User: The target is the modifier of suppressor tRNAs from Tevenvirinae: MKQQLTQDQFEDILFNPDLTVVQKDVSGHLEHTTYAYVYQGALAVYAAVRHITEAGTTYWKEAI

The starting nanobody, numbered sequentially along its chain, is: EVQLVESGGGLVQTGGSLRLSCTASGSISSFYAMGWYRQVPGTQYELVAGIFGDGSTKYEDSVKGRFTISRDNAKNTLYLQMNSLKPEDTGMYYCAGRTYSGPGMSWGQGTQVTVSS

The predicted pose of the binder on its target:
Amino acid sequence: MKQQLTQDQFEDILFNPDLTVVQKDVSGHLEHTTYAYVYQGALAVYAAVRHITEAGTTYWKEAI
Amino acid sequence: EVQLVESGGGLVQTGGSLRLSCTASGSISSFYAMGWYRQVPGTQYELVAGIFGDGSTKYEDSVKGRFTISRDNAKNTLYLQMNSLKPEDTGMYYCAGRTYSGPGMSWGQGTQVTVSS
Repeated sequence: MKQQLTQDQFEDILFNPDLTVVQKDVSGHLEHTTYAYVYQGALAVYAAVRHITEAGTTYWKEAI
Repeated sequence: EVQLVESGGGLVQTGGSLRLSCTASGSISSFYAMGWYRQVPGTQYELVAGIFGDGSTKYEDSVKGRFTISRDNAKNTLYLQMNSLKPEDTGMYYCAGRTYSGPGMSWGQGTQVTVSS
């Protein structure tokens, strides 16, 4: 289940120096999605997501 | 491994300005997120300002309108323009960033900023 995030909450994850994060970007026609995979040890445990479309930008996190 | 080196810190009076620079040993464009962090010894690091690979920026509320982060890819340098400095801005300032080549942060060694009354 997706949990909605604000822009600030999404950005706080990427800039938190205590988190281990790997970013992946996916682009399509008129849309762009950023996945910030947050790790605990060797396993990704959740992704923070930014999804950009013509309708606007949305942010969420979801468990893996 | 990309190394980051900060410069431009120093002693300045309240209301003054400083410009911090951070030069990368490799290409600065390989960082998808870079930022300036500050720490008073014995405390946690605080994000001051960040910049994404697409150029969008983020600022800590206490510095909005006073500090400006920017990046010059041709000079391989990240900047922090600090205006209207206050004593509470005193601290060690670090340049840091994330690359696609590893999951952790790359950190500089820091530059001291001291703001006197």

How does it sit?

Model: It has no reliably predicted position on the target. All structures and binding effects here come from computation, not experiment. Each variant is compared with the template, the best design so far.

User: What does Ile51Leu + Tyr100Arg do, in CDR2 and CDR3?

Model: Predicted affinity is lower. Neither design docks convincingly, so contacts cannot explain why.

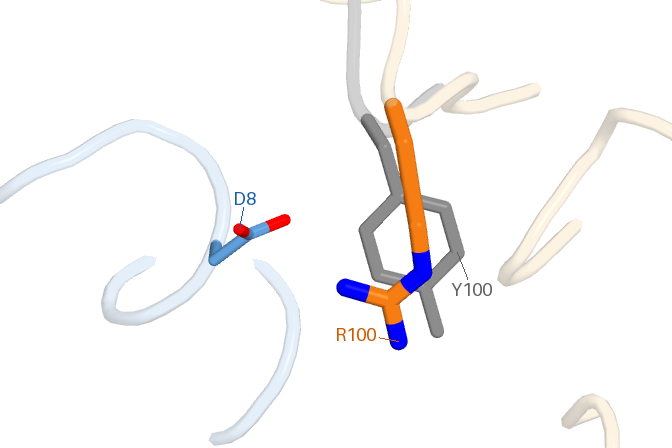
Tyr100Arg near target Asp8, with the old binder overlaid on the new pose; old side chains are gray, new ones orange and target residues blue. Each close-up shows one of several predicted models, with close polar atoms joined by dashes; a bond that most other predictions lack is treated as absent in the text.

User: And Gly50Asp, in CDR2?

Model: It is predicted to weaken binding. The placement remains uncertain, so the starting design stays the template.

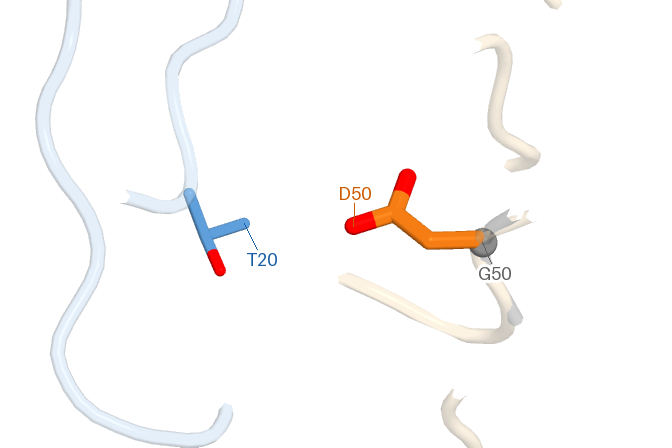
Gly50Asp near target Thr20, with the old binder overlaid on the new pose.

User: How about Phe52Glu + Arg98Lys?

Model: This is a predicted gain and becomes the template. A defined pose appears. In CDR2, Glu52 forms a salt bridge with target Arg50 and rests against Leu14 and Phe15, although it lies near the like-charged Glu11. In CDR3, Lys98 hydrogen-bonds to the target backbone at Leu14 and Asn16. Either change, or both, could be responsible.

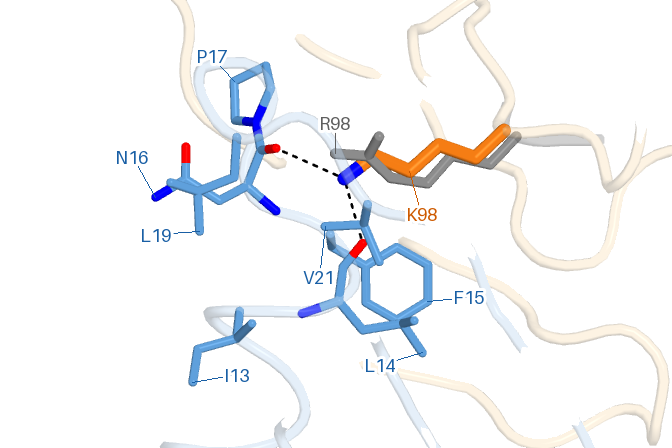
Arg98Lys with target Leu14, Asn16 and their neighbours.

User: What about Gly50Ala + Glu52Trp?

Model: The variant is expected to be a much weaker binder, and its pose becomes unreliable. Gly50 only grazes target Phe15, while tryptophan cannot replace Glu52's salt bridge to Arg50. Lost charge pairing or added bulk may be the cause.

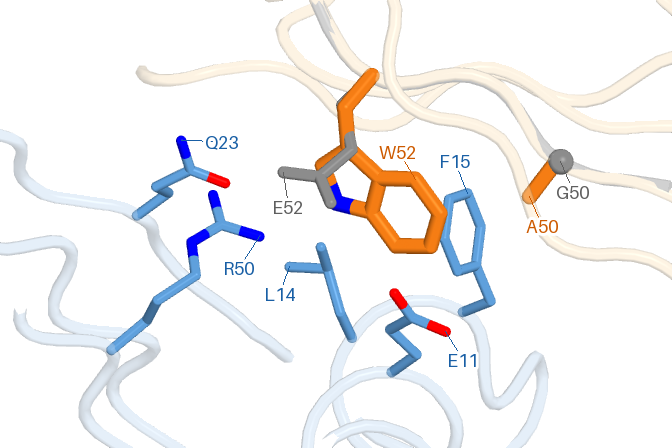
Gly50Ala + Glu52Trp overlaid on the earlier pose, near target Glu11, Phe15 and Arg50.

User: Ala33Ile + Lys58Arg?

Model: Predicted affinity is higher, and both changes carry forward. In CDR1, Ala33 touches only target Phe15, whereas the larger Ile33 also reaches Leu14, plausibly covering this hydrophobic helix patch better. In CDR2, Arg58 keeps lysine's salt bridges to Glu11 and Asp12, trades the one to Asp8 for a backbone hydrogen bond, and leaves Phe15.

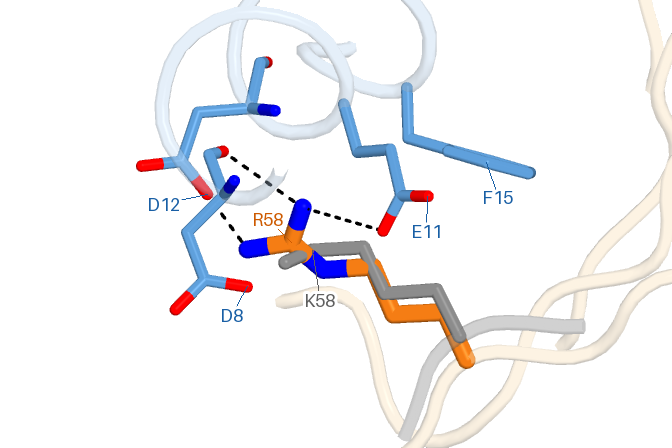
Lys58Arg with target Asp8, Glu11, Asp12 and Phe15.

User: What happens with Arg58His + Pro103Lys?

Model: That is a predicted loss. His58 hydrogen-bonds to target Glu11, but the salt bridges disappear, as fits a shorter, mostly neutral side chain. In CDR3, Lys103 exchanges proline's contact with Thr20 and Val22 for a hydrogen bond from its backbone to Thr20. Both changes may contribute.

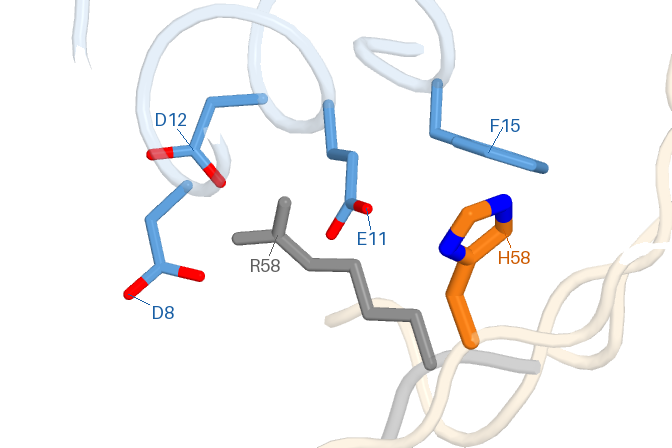
Arg58His with target Asp8, Glu11, Asp12 and Phe15.

User: And Gly104Asp, in CDR3?

Model: It is predicted to strengthen binding and joins the template. The contacts offer no explanation: neither residue touches the target consistently, and Lys98 even loses its hydrogen bond to target Leu14.

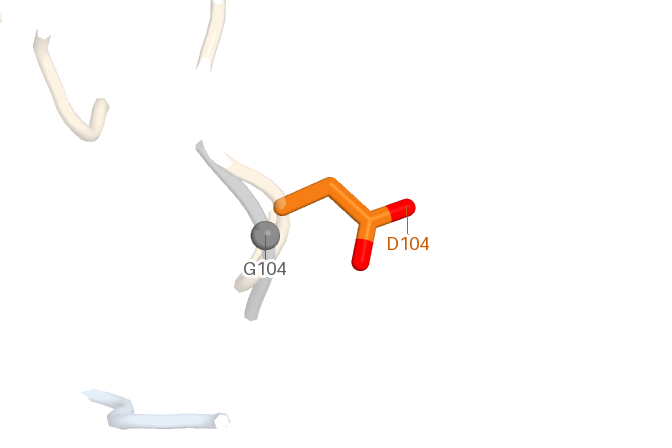
Gly104Asp, with no target residue close enough to be drawn.

User: How does Glu52Asp + Arg58Ile fare?

Model: Predicted affinity is far lower, and the binder no longer docks reliably. Isoleucine cannot pair with target Glu11 and Asp12 as Arg58 does. Aspartate keeps Glu52's charge but may be too short to reach Arg50. Their separate effects are unknown.

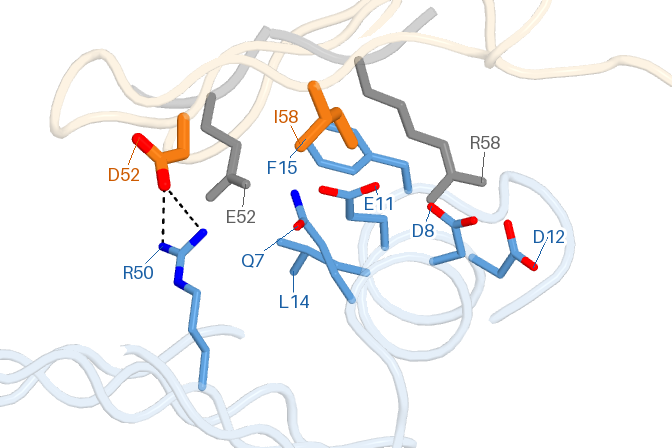
Glu52Asp + Arg58Ile with target Glu11, Asp12, Arg50 and nearby residues.

User: What about Tyr32Thr + Gly102Tyr?

Model: This is a large predicted gain, and both changes enter the template. In CDR1, Thr32 still touches target Gln23 but gives up tyrosine's hydrogen bond to the Val21 backbone. Binder Pro103 now pairs with Val21, backbone to backbone, while Arg58 and Lys98 gain hydrogen bonds to the backbone at Glu11 and Leu14, respectively. The smaller threonine may let CDR3 settle against the strand. Position 102 makes no lasting contact before or after, though tyrosine could shape the loop.

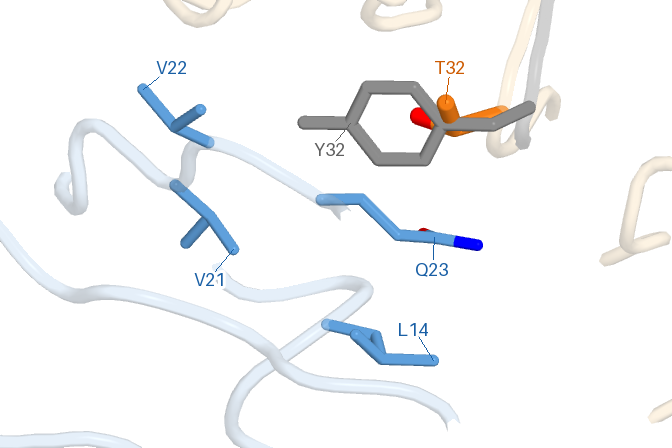
Tyr32Thr with target Leu14, Val21, Val22 and Gln23.

User: Thr32Asn + Pro103Leu?

Model: It is expected to be a weaker binder. Asn32 adds a hydrogen bond to target Gln23, and Leu103 still lies against Thr20 and Val22, but the backbone pairing with Val21 goes. So do the bonds from Arg58 and Lys98 to the Glu11 and Leu14 backbone. Proline's rigidity may help hold that arrangement.

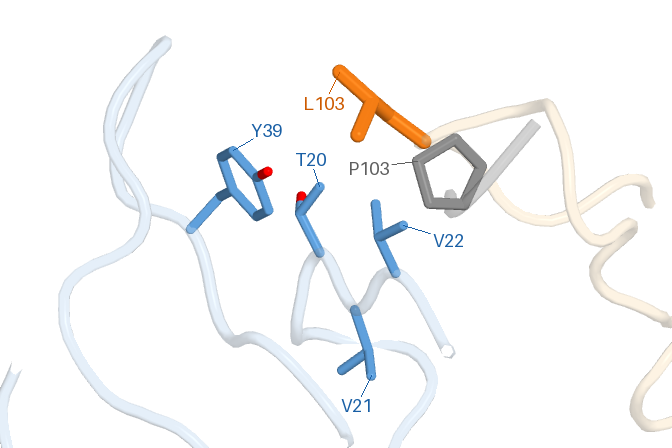
Pro103Leu with target Thr20, Val21, Val22 and Tyr39.

User: And Thr32Asp + Lys98Ile?

Model: The pair is predicted to weaken binding sharply, leaving no dependable pose. Lys98 hydrogen-bonds to the target backbone at Leu14, Asn16 and Leu19, which isoleucine's side chain cannot do. A new charge at position 32, where threonine touches Gln23, may also matter.

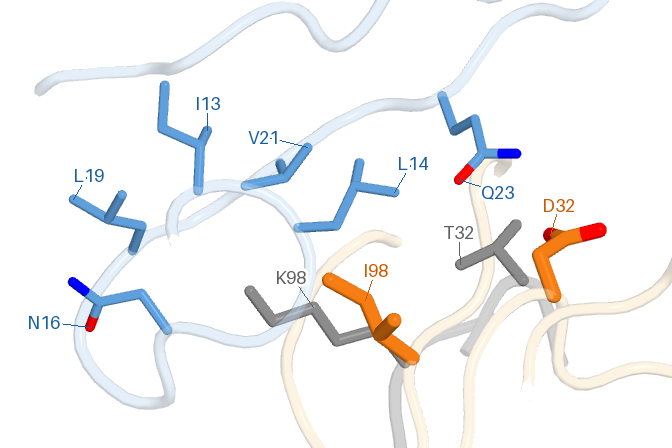
Thr32Asp + Lys98Ile overlaid on the earlier pose, near target Leu14, Asn16, Leu19 and Gln23.

User: What does Pro103Thr + Asp104Val do?

Model: Predicted affinity falls. Thr103 keeps only target Val22 among proline's partners. Asp104 hydrogen-bonds to Thr20 in the current template, whereas nonpolar Val104 makes no consistent contact. Together they seem to loosen CDR3's hold on the strand.

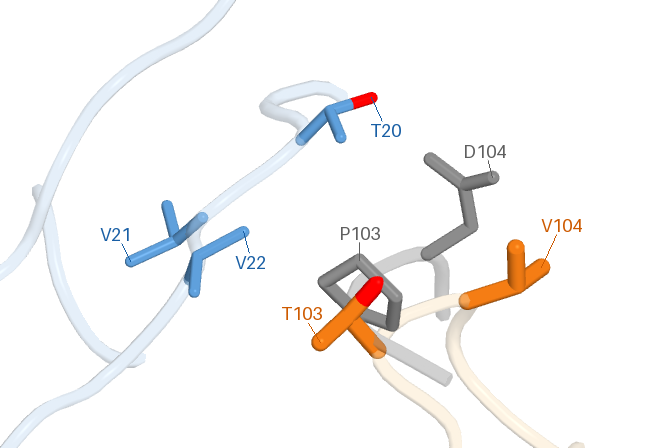
Pro103Thr + Asp104Val with target Thr20, Val21 and Val22.

User: How about Thr32Leu + Tyr100Met?

Model: The result is a predicted loss. Leu32 still touches target Gln23. Tyr100 leans on Gln23 and hydrogen-bonds to Asp25, but methionine, lacking the ring and hydroxyl, keeps neither contact. Lys98 also loses its bonds to Leu14 and Asn16, so the disturbance appears to spread.

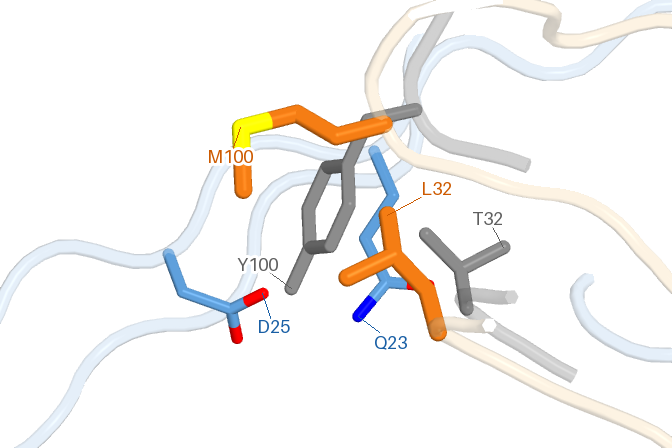
Thr32Leu + Tyr100Met with target Gln23 and Asp25.

User: Gly50Leu + Glu52Pro?

Model: This is expected to be a far weaker binder. Leu50 contacts target Phe15 more fully than glycine does, but Pro52 loses Phe15 and the Arg50 salt bridge, merely brushing Glu11. Arg58 also loses some contact with Glu11 and Asp12. Extra hydrophobic contact and relief from like-charge repulsion apparently do not compensate.

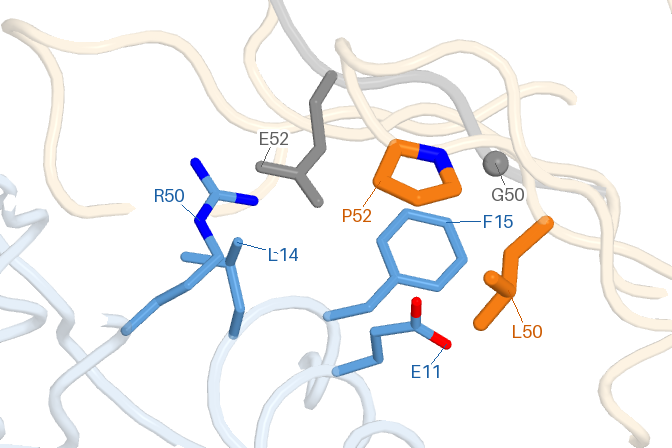
Gly50Leu + Glu52Pro with target Glu11, Leu14, Phe15 and Arg50.

User: What about Lys98Met alone?

Model: It brings a large predicted loss. Methionine only skims target Leu14 and Val21, and the hydrogen bonds to Leu14, Asn16 and Leu19 vanish. Since it is similar in length to lysine, the missing piece is probably the charged amine, which suits backbone carbonyls where a helix runs into a loop.

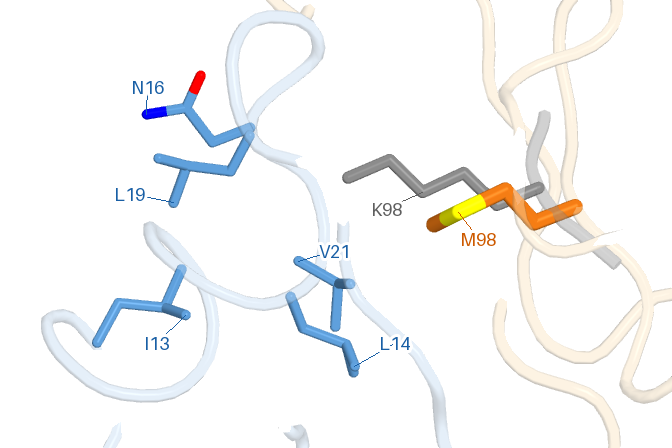
Lys98Met with target Leu14, Asn16, Leu19 and Val21.

User: And Pro103Lys alone?

Model: Predicted affinity is lower. Lys103 retains target Thr20 and Val22 and reaches Tyr39, but loses the backbone pairing with Val21, while Asp104 loses its hydrogen bond to Thr20. This supports the idea that proline sets the loop's shape.

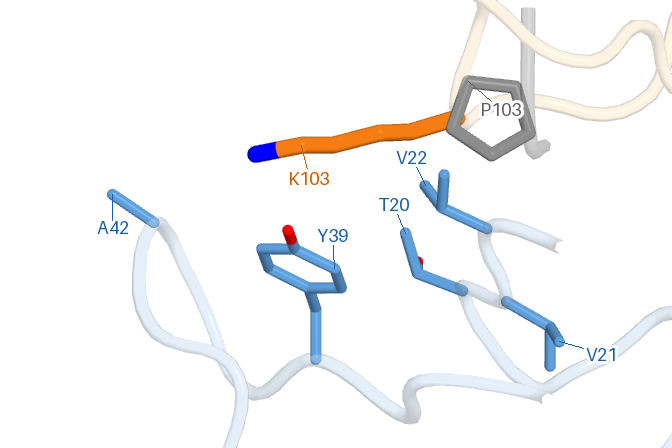
Pro103Lys with target Thr20, Val21, Val22, Tyr39 and Ala42.

User: Which design is best overall?

Model: The template carrying Tyr32Thr + Ala33Ile + Phe52Glu + Lys58Arg + Arg98Lys + Gly102Tyr + Gly104Asp. It has a confidently modelled interface and is expected to be a much stronger binder than the start.

Its sequence is: EVQLVESGGGLVQTGGSLRLSCTASGSISSFTIMGWYRQVPGTQYELVAGIEGDGSTRYEDSVKGRFTISRDNAKNTLYLQMNSLKPEDTGMYYCAGKTYSYPDMSWGQGTQVTVSS

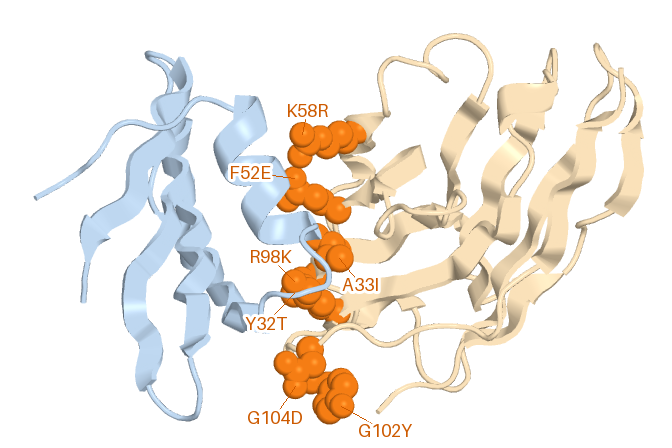
The final complex, with the target pale blue, the binder pale orange and side chains that differ from the start as orange spheres.

User: What does this target want from a binder?

Model: The predictions favor lysine at binder position 98 to engage the target backbone at Leu14, Asn16 and Leu19. They also favor complementary charges: Glu52 facing target Arg50, and Arg58 facing Glu11 and Asp12.

Hydrophobic binder residues cover the helix end and loop, with Ile33 on Leu14 and Phe15, Leu47 on Phe15, and Tyr37, Met105 and Trp107 on Pro17. Of these, only position 33 is varied here. Along the target strand, the favored set is rigid Pro103 at Val21, polar Asp104 at Thr20, small Thr32 at Gln23 and Tyr100 reaching Asp25.

The predictions argue against removing the amine at 98 or the proline at 103, the clearest lessons because single changes isolate them. Paired changes also suggest avoiding uncharged residues at 52 and 58, added bulk at 50, and loss of the hydrogen-bonding groups at 100 and 104.